User: How can a small protein hold a surface that mixes aromatic rings, charges and exposed backbone, when every polar group it covers must give up water? The target is the DNA dC->dU-editing enzyme APOBEC-3C-like from Hystricomorpha.

Target: TFLCFEVVRQGDNRLRKGFFLNQVGPQRLHAELRFLSWFHDTWLSPYEFYQVTWYVSWSPCIECAEELTTFLANHPNVTLTIYVSRLYYHQLPAYRAGLRALAKEGACVKVMFFHDFLDCWRRFVHNGSDYFEPWDHLYQNSWDYHQILEGILK

Starting minibinder: FLDVENVSRRESIKYFSVLMFRAQVEEDSEESRELIRRELRRRYPDDLSDEDIEEVARLVFIP

In silico complex, binder last:
Amino acid sequence: TFLCFEVVRQGDNRLRKGFFLNQVGPQRLHAELRFLSWFHDTWLSPYEFYQVTWYVSWSPCIECAEELTTFLANHPNVTLTIYVSRLYYHQLPAYRAGLRALAKEGACVKVMFFHDFLDCWRRFVHNGSDYFEPWDHLYQNSWDYHQILEGILK
Amino acid sequence: FLDVENVSRRESIKYFSVLMFRAQVEEDSEESRELIRRELRRRYPDDLSDEDIEEVARLVFIP
Repeated sequence: TFLCFEVVRQGDNRLRKGFFLNQVGPQRLHAELRFLSWFHDTWLSPYEFYQVTWYVSWSPCIECAEELTTFLANHPNVTLTIYVSRLYYHQLPAYRAGLRALAKEGACVKVMFFHDFLDCWRRFVHNGSDYFEPWDHLYQNSWDYHQILEGILK
Repeated sequence: FLDVENVSRRESIKYFSVLMFRAQVEEDSEESRELIRRELRRRYPDDLSDEDIEEVARLVFIP
């Protein structure tokens, strides 16, 4: 999974933006878990409140959803919003259950629409005033996944 | 991780393109990879090399 993140510490509005890629090779690690390890080791304090936003290519796998759910349960001072490009294995019960558990723990999971891609372009790309050009069927693709996600979370 | 402040314009476009094309293409196929190549050459001819374009095509399909 490819991951763009923004972390805002609410007390002083300190901000960090960056990217995580999966770690490949013998020690495989998904970008989500790499983020959690980094965030836990470098930023996390029980006296601060954090707004974390993710833009990810795939929704979390079963293991990542479990780790995220546990992390959020243990750190109520963290608010997590996840924007996804696609829903990974959304037909499979275990993956659907993972998304439901995340939502129940307070994570906000959303499918990316045009304005979300535009926000990501503006926040993470050194765009030199270039406009973000959408693609054909963007809205329909987003709407289709939105319908699927709504069905999962209900 | 890659800090936004420490990546070039070229790299930032490359990484965003992974996110964008993941949403745009469904399955890994030669047709999908050729779509990615054609669109990146059209959109960012001055920013992305052929090597960058191949890296995007590869990264799009990594789960």

Expert: This binder uses its N-terminal loop, its first helix and the following loop, with further contacts from helix 2 and the C-terminus. All structures and binding outcomes here are computed predictions, not experimental measurements. Each mutant is compared with the reference, the best design so far.

User: What happens with binder Leu2 to Ile and Asp3 to Asn?

Expert: In the N-terminal loop, Leu2 packs against target Phe19 and pairs with its backbone, while Asp3 forms a salt bridge with target Arg16. The mutant ranks about the same and is not kept. Ile2 preserves both contacts, and the lost salt bridge appears dispensable.

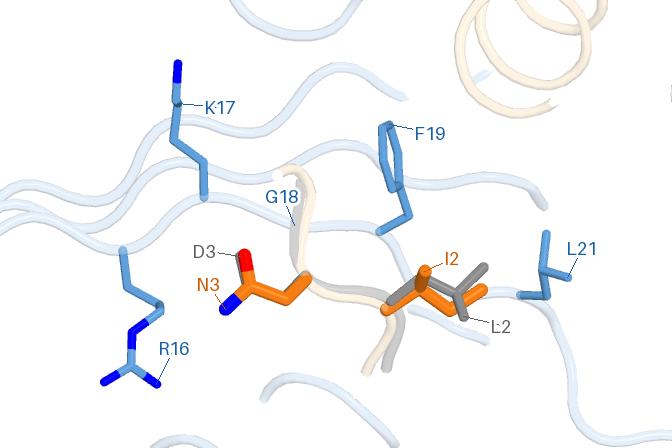
Leu2 to Ile and Asp3 to Asn near target Arg16 and Phe19, with old side chains gray, new ones orange and target residues blue. Here and below, any dashes link polar atoms that lie close in one sampled model; the text counts only contacts that most of the models share.

User: And Ile13 to Trp with Arg42 to Ala?

Expert: Ile13 in helix 1 grazes target Val125, and Arg42 in helix 2 pairs with target Glu133. This mutant is predicted to bind worse. Trp13 reaches target Trp121, Asn127 and Asp130, but the salt bridge disappears and binder Arg9 loses a hydrogen bond. Either substitution could be responsible.

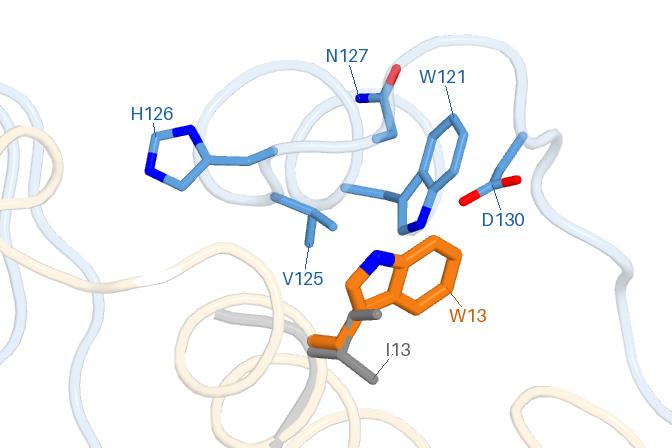
Ile13 to Trp near target Trp121, Val125 and Asp130.

User: What about Val4 to Pro and Asn6 to Ser?

Expert: Val4 lies against target Lys17, Phe19 and Phe124, while Asn6 has no steady partner. The ranking hardly moves, so the reference stays. Proline lacks the amide hydrogen for the backbone bond to Lys17, but keeps the packing, which may suffice.

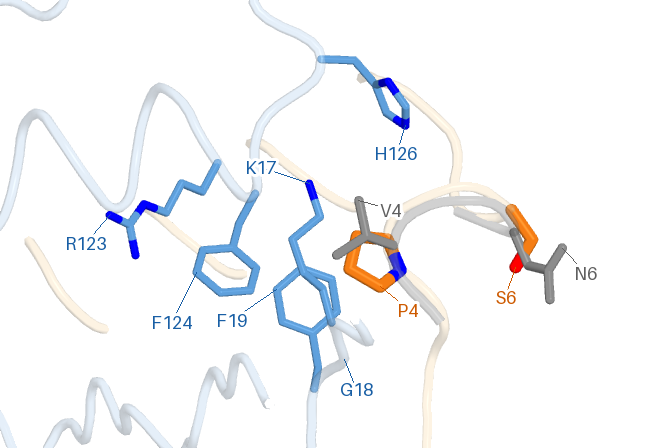
Val4 to Pro and Asn6 to Ser near target Lys17, Phe19 and Phe124.

User: How does Glu26 to Tyr fare?

Expert: Glu26, in the loop after helix 1, rests on target Arg86. Predicted binding is essentially unchanged, and glutamate stays. Tyr26 makes the same contact, suggesting that charge matters little here in this pose.

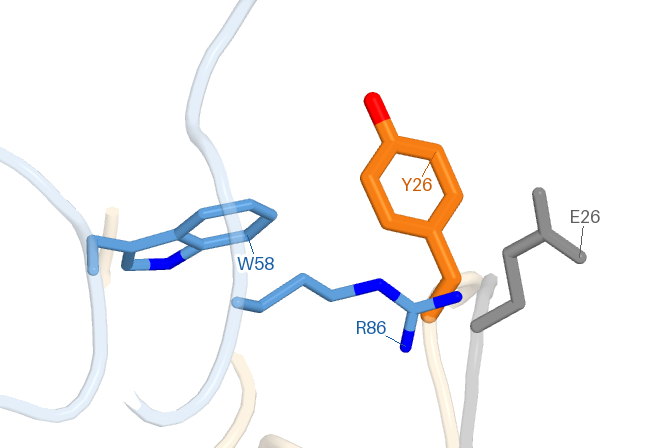
Glu26 to Tyr near target Trp58 and Arg86.

User: And Arg43 to Val with Pro63 to Ile?

Expert: Arg43 hydrogen-bonds to the backbone of target Glu133 and Pro134, and terminal Pro63 contacts target Thr1, Asn22 and Tyr88. The pair ranks worse. Ile63 retains those contacts, whereas valine's side chain cannot donate hydrogen bonds, making position 43 the likelier cause.

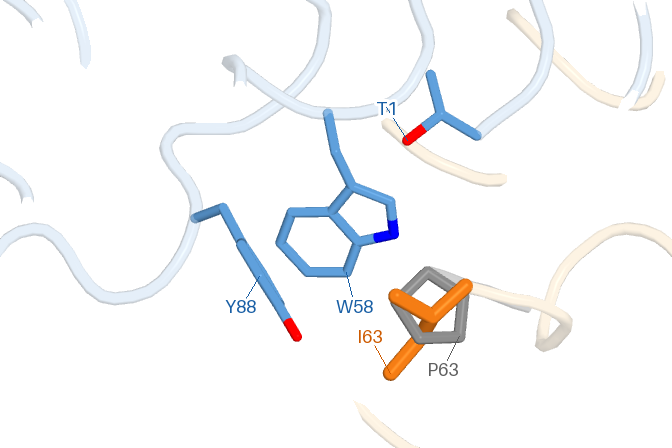
Pro63 to Ile near target Thr1, Trp58 and Tyr88.

User: What of Phe16 to Lys and Met20 to His?

Expert: On helix 1, Phe16 nestles among target Cys120, Trp121, Val125 and Phe132, and Met20 meets target Trp135. The substitutions are predicted to impair binding severely. No reliable pose emerges, so new contacts are unknown, but burying lysine's charge among nonpolar groups is plausibly costly.

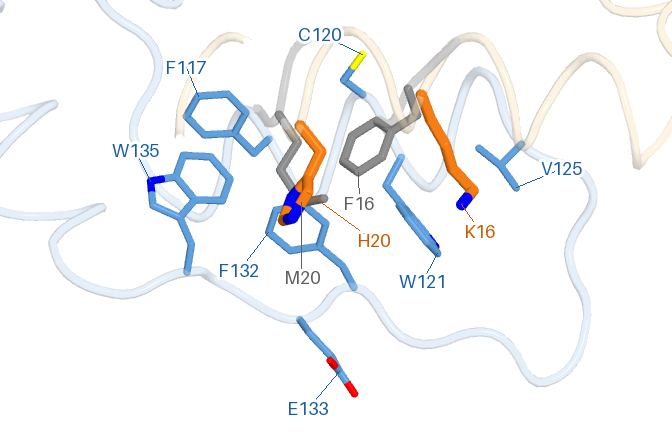
Phe16 to Lys and Met20 to His near target Trp121, Phe132 and Trp135.

User: What does Ala23 to Phe do?

Expert: Ala23, just past helix 1, touches target Ser85, Phe117 and Trp135. The mutant is predicted to bind better and becomes the reference. Phe23 additionally reaches target Leu138, Asn141, Ser142 and Tyr145, and its backbone bonds to Arg86 and Tyr145. The ring probably fills a pocket that alanine leaves partly empty.

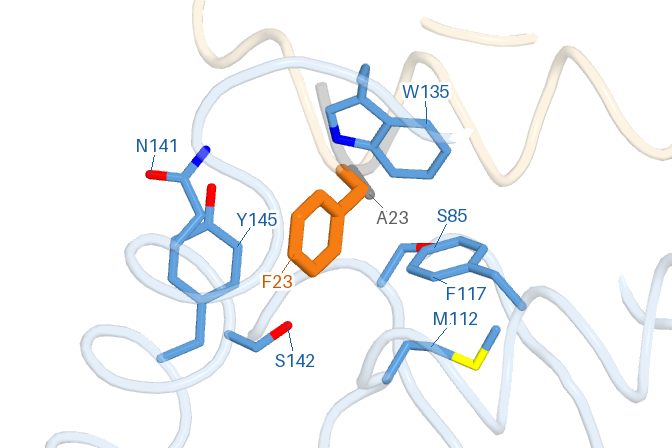
Ala23 to Phe near target Phe117, Trp135 and Tyr145.

User: And Phe16 to Tyr with Phe23 to Arg?

Expert: Both rings touch target Phe117, from their respective pockets. The combination ranks better, and both substitutions enter the reference. Tyr16 keeps most of the packing and hydrogen-bonds to the Phe117 backbone. Arg23 lies along target Asn141 and Tyr145 and forms a salt bridge with Asp144.

The loop also rearranges: binder Arg22 now contacts target Phe117, Leu138 and Ser142, formerly partners of Phe23, and binder Glu26 hydrogen-bonds to target Tyr145. This polar network may explain the gain, though neither substitution can be credited alone.

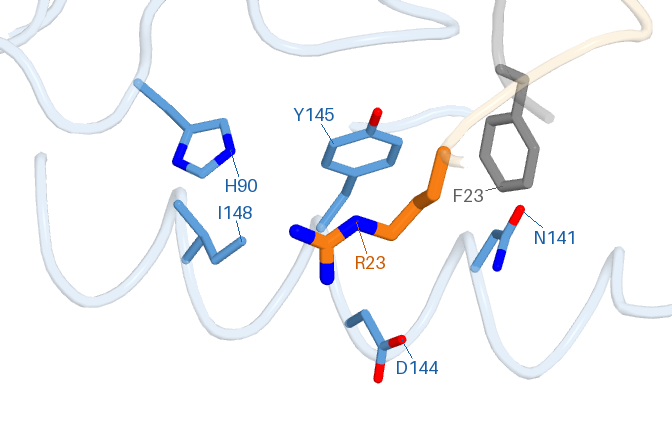
Phe23 to Arg near target Asn141, Asp144 and Tyr145, with the old binder overlaid on the new pose.

User: How about Arg9 to Asn?

Expert: Arg9 in helix 1 bonds to the backbone of target His126 and Asn127 and pairs with Asp130. The substitution is computed to be strongly unfavorable. Asn9 merely touches His126, apparently lacking the reach and charge to hold this target loop.

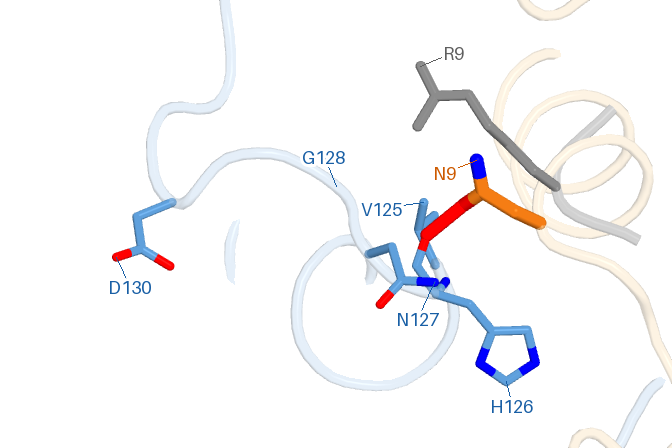
Arg9 to Asn near target His126, Asn127 and Asp130.

User: And Arg9 to Glu with Glu26 to Ala?

Expert: Arg9 holds that same loop, and Glu26 bonds to target Tyr145. The mutant ranks far worse. Glu9 touches target His126 and Asn127 without hydrogen bonds, and Ala26 loses Tyr145. Repulsion from target Asp130 may add to these losses.

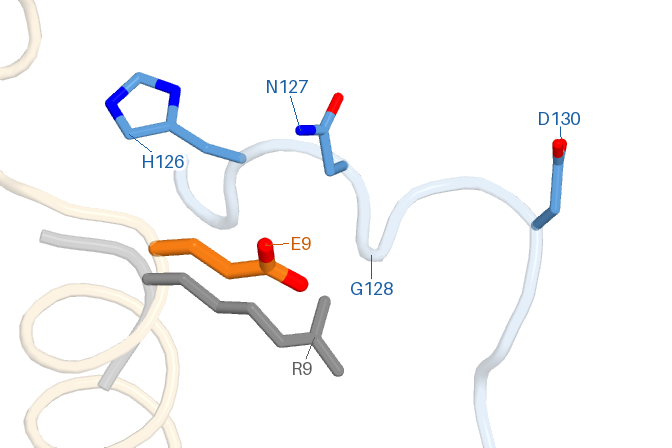
Arg9 to Glu near target His126, Asn127 and Asp130.

User: What happens with Met20 to Gln?

Expert: Met20 packs against target Trp135 and hydrogen-bonds to it through its own backbone. This mutant is predicted to bind much worse. Gln20 only brushes the ring, suggesting that similar length cannot replace methionine's nonpolar surface.

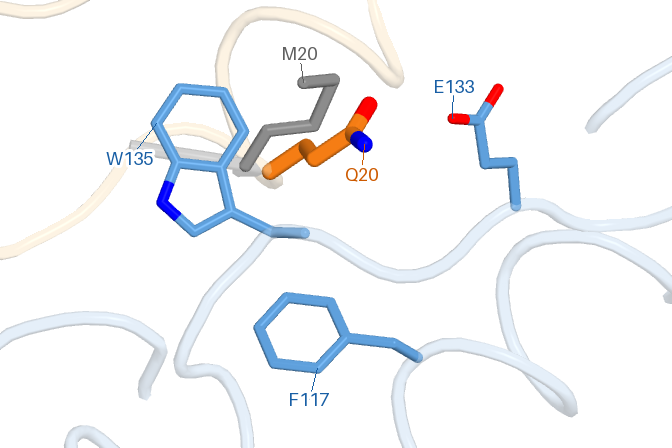
Met20 to Gln near target Phe117, Glu133 and Trp135.

User: What about Gln24 to Ser and Val25 to Phe?

Expert: Gln24 skims target His137 and Asn141, and Val25 leans on target Arg86. Together the substitutions rank far worse. Phe25 finds no stable partner, and binder Arg22 and Arg23 lose hydrogen bonds, so the pair may unsettle the loop.

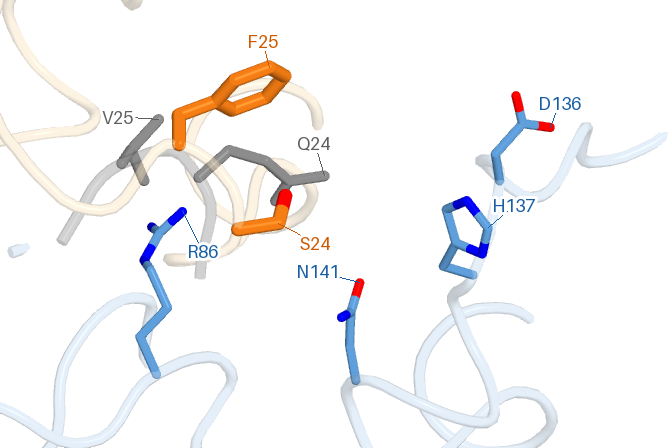
Gln24 to Ser and Val25 to Phe near target Arg86, His137 and Asn141.

User: And Leu19 to Asn with Arg23 to Tyr?

Expert: Leu19 in helix 1 sits against target Phe2, Val56 and Ser57, while Arg23 pairs with target Asp144. The change is computed to be highly unfavorable. Asn19 gains hydrogen bonds to target Tyr55 and Ser57, and Tyr23 moves to target Trp135. These seemingly cannot repay the lost packing and salt bridge.

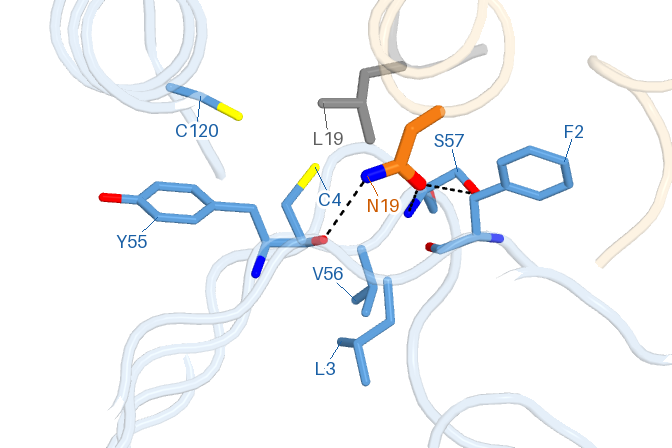
Leu19 to Asn near target Phe2, Tyr55 and Ser57.

User: How do Tyr15 to Val and Ile62 to Trp fare?

Expert: Tyr15 in helix 1 covers target Phe2 and Leu21, while Ile62 in the tail lightly touches target Thr1, Asn22 and Trp58. They are predicted to impair binding greatly. Trp62 gains packing with target Asn22, Val24 and Arg28, but Val15 trades Leu21 for target Phe19, and binder Leu19 leaves Phe2. Disturbed helix packing is one possible cause.

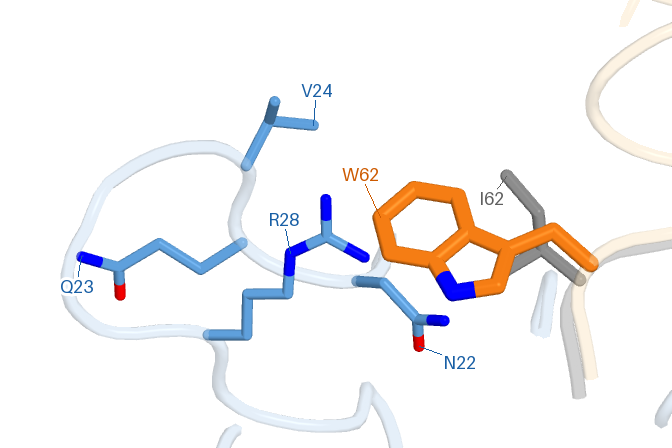
Ile62 to Trp near target Asn22, Val24 and Arg28.

User: What of Arg23 to Leu and Ile62 to Asn?

Expert: Arg23 engages target Asn141, Asp144 and Tyr145, and Ile62 is peripheral. The mutant ranks much worse. Leu23 enters the pocket by target Phe117 and Trp135, and Asn62 has no lasting contact. Filling that pocket probably does not compensate for the lost salt bridge and nearby backbone bonds.

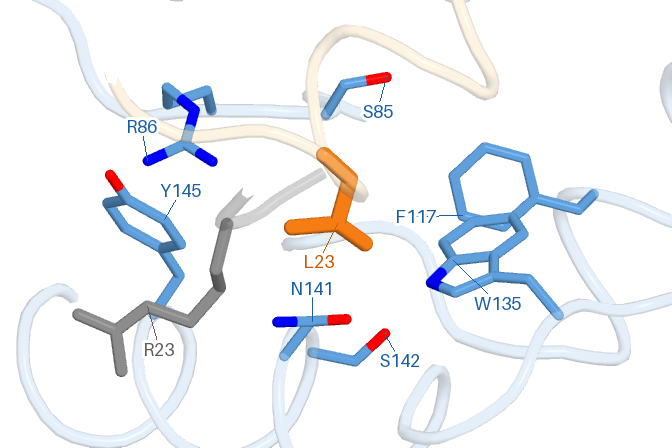
Arg23 to Leu near target Phe117, Trp135 and Tyr145, with the old binder overlaid on the new pose.

User: And Glu26 to Met?

Expert: Glu26 hydrogen-bonds to target Tyr145. The mutant is predicted to bind worse. Met26 loses that bond, and binder Arg23 loses its bridge to target Asp144. Glutamate seems to support the rearranged loop, a role it lacks in the starting pose, where tyrosine is tolerated.

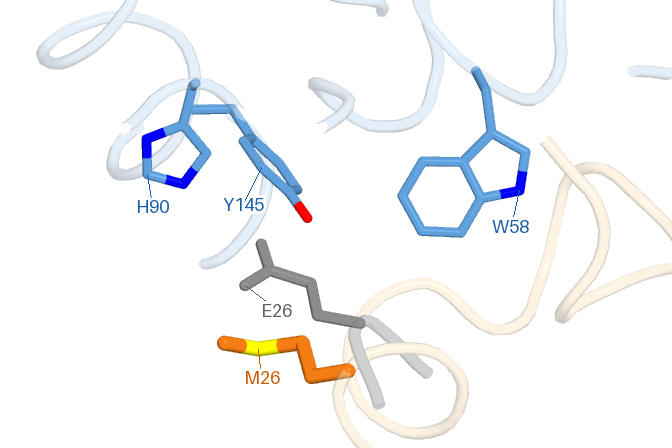
Glu26 to Met near target Trp58, His90 and Tyr145.

User: What about Arg9 to His with Arg23 to Thr?

Expert: These arginines pair with target Asp130 and Asp144, respectively. Replacing them is computed to be very unfavorable. His9 keeps a bond to the target His126 backbone and Thr23 bonds to target Ser85, but both salt bridges vanish, which likely explains much of the drop.

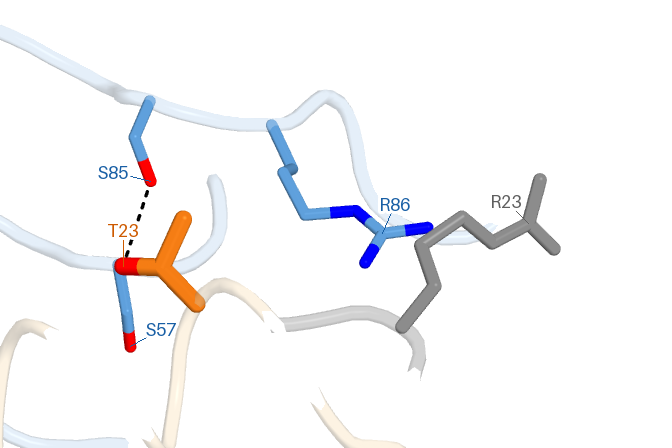
Arg23 to Thr near target Ser57, Ser85 and Arg86, with the old binder overlaid on the new pose.

User: Which design ranks best overall?

Expert: It carries Phe16 to Tyr and Ala23 to Arg relative to the start, and its interface is confidently predicted: FLDVENVSRRESIKYYSVLMFRRQVEEDSEESRELIRRELRRRYPDDLSDEDIEEVARLVFIP

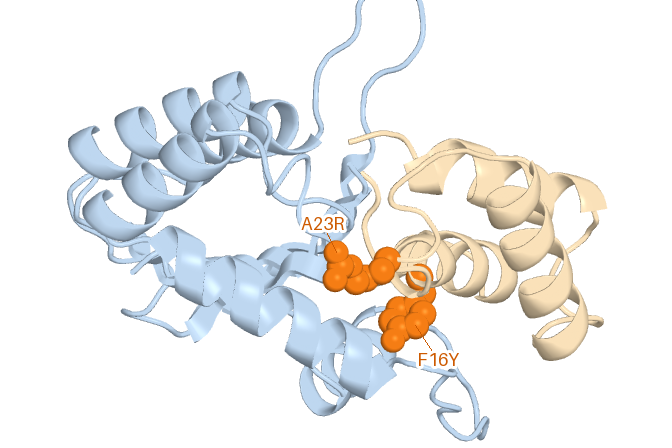
The final complex, with the target pale blue, the binder pale orange, and binder Tyr16 and Arg23 as orange spheres.

User: What does this target want from a binder?

Expert: The predictions favor a largely nonpolar helix face: an aromatic ring at binder position 16 against target Trp121 and Phe132, methionine at 20 against target Trp135, and probably Tyr15 and Leu19 over target Phe2. They also favor arginines at 9 and 23, reaching target Asp130 and Asp144, with binder Arg22, Val25 and Glu26 supporting the loop and Arg43 bonding to target backbone. Single substitutions support Arg9, Met20 and Glu26 most directly.

Binder positions 2, 3, 4 and 6 tolerate the changes tried. The predictions disfavor making the nonpolar face strongly polar, shortening the anchoring arginines, and adding peripheral bulk at the expense of established contacts.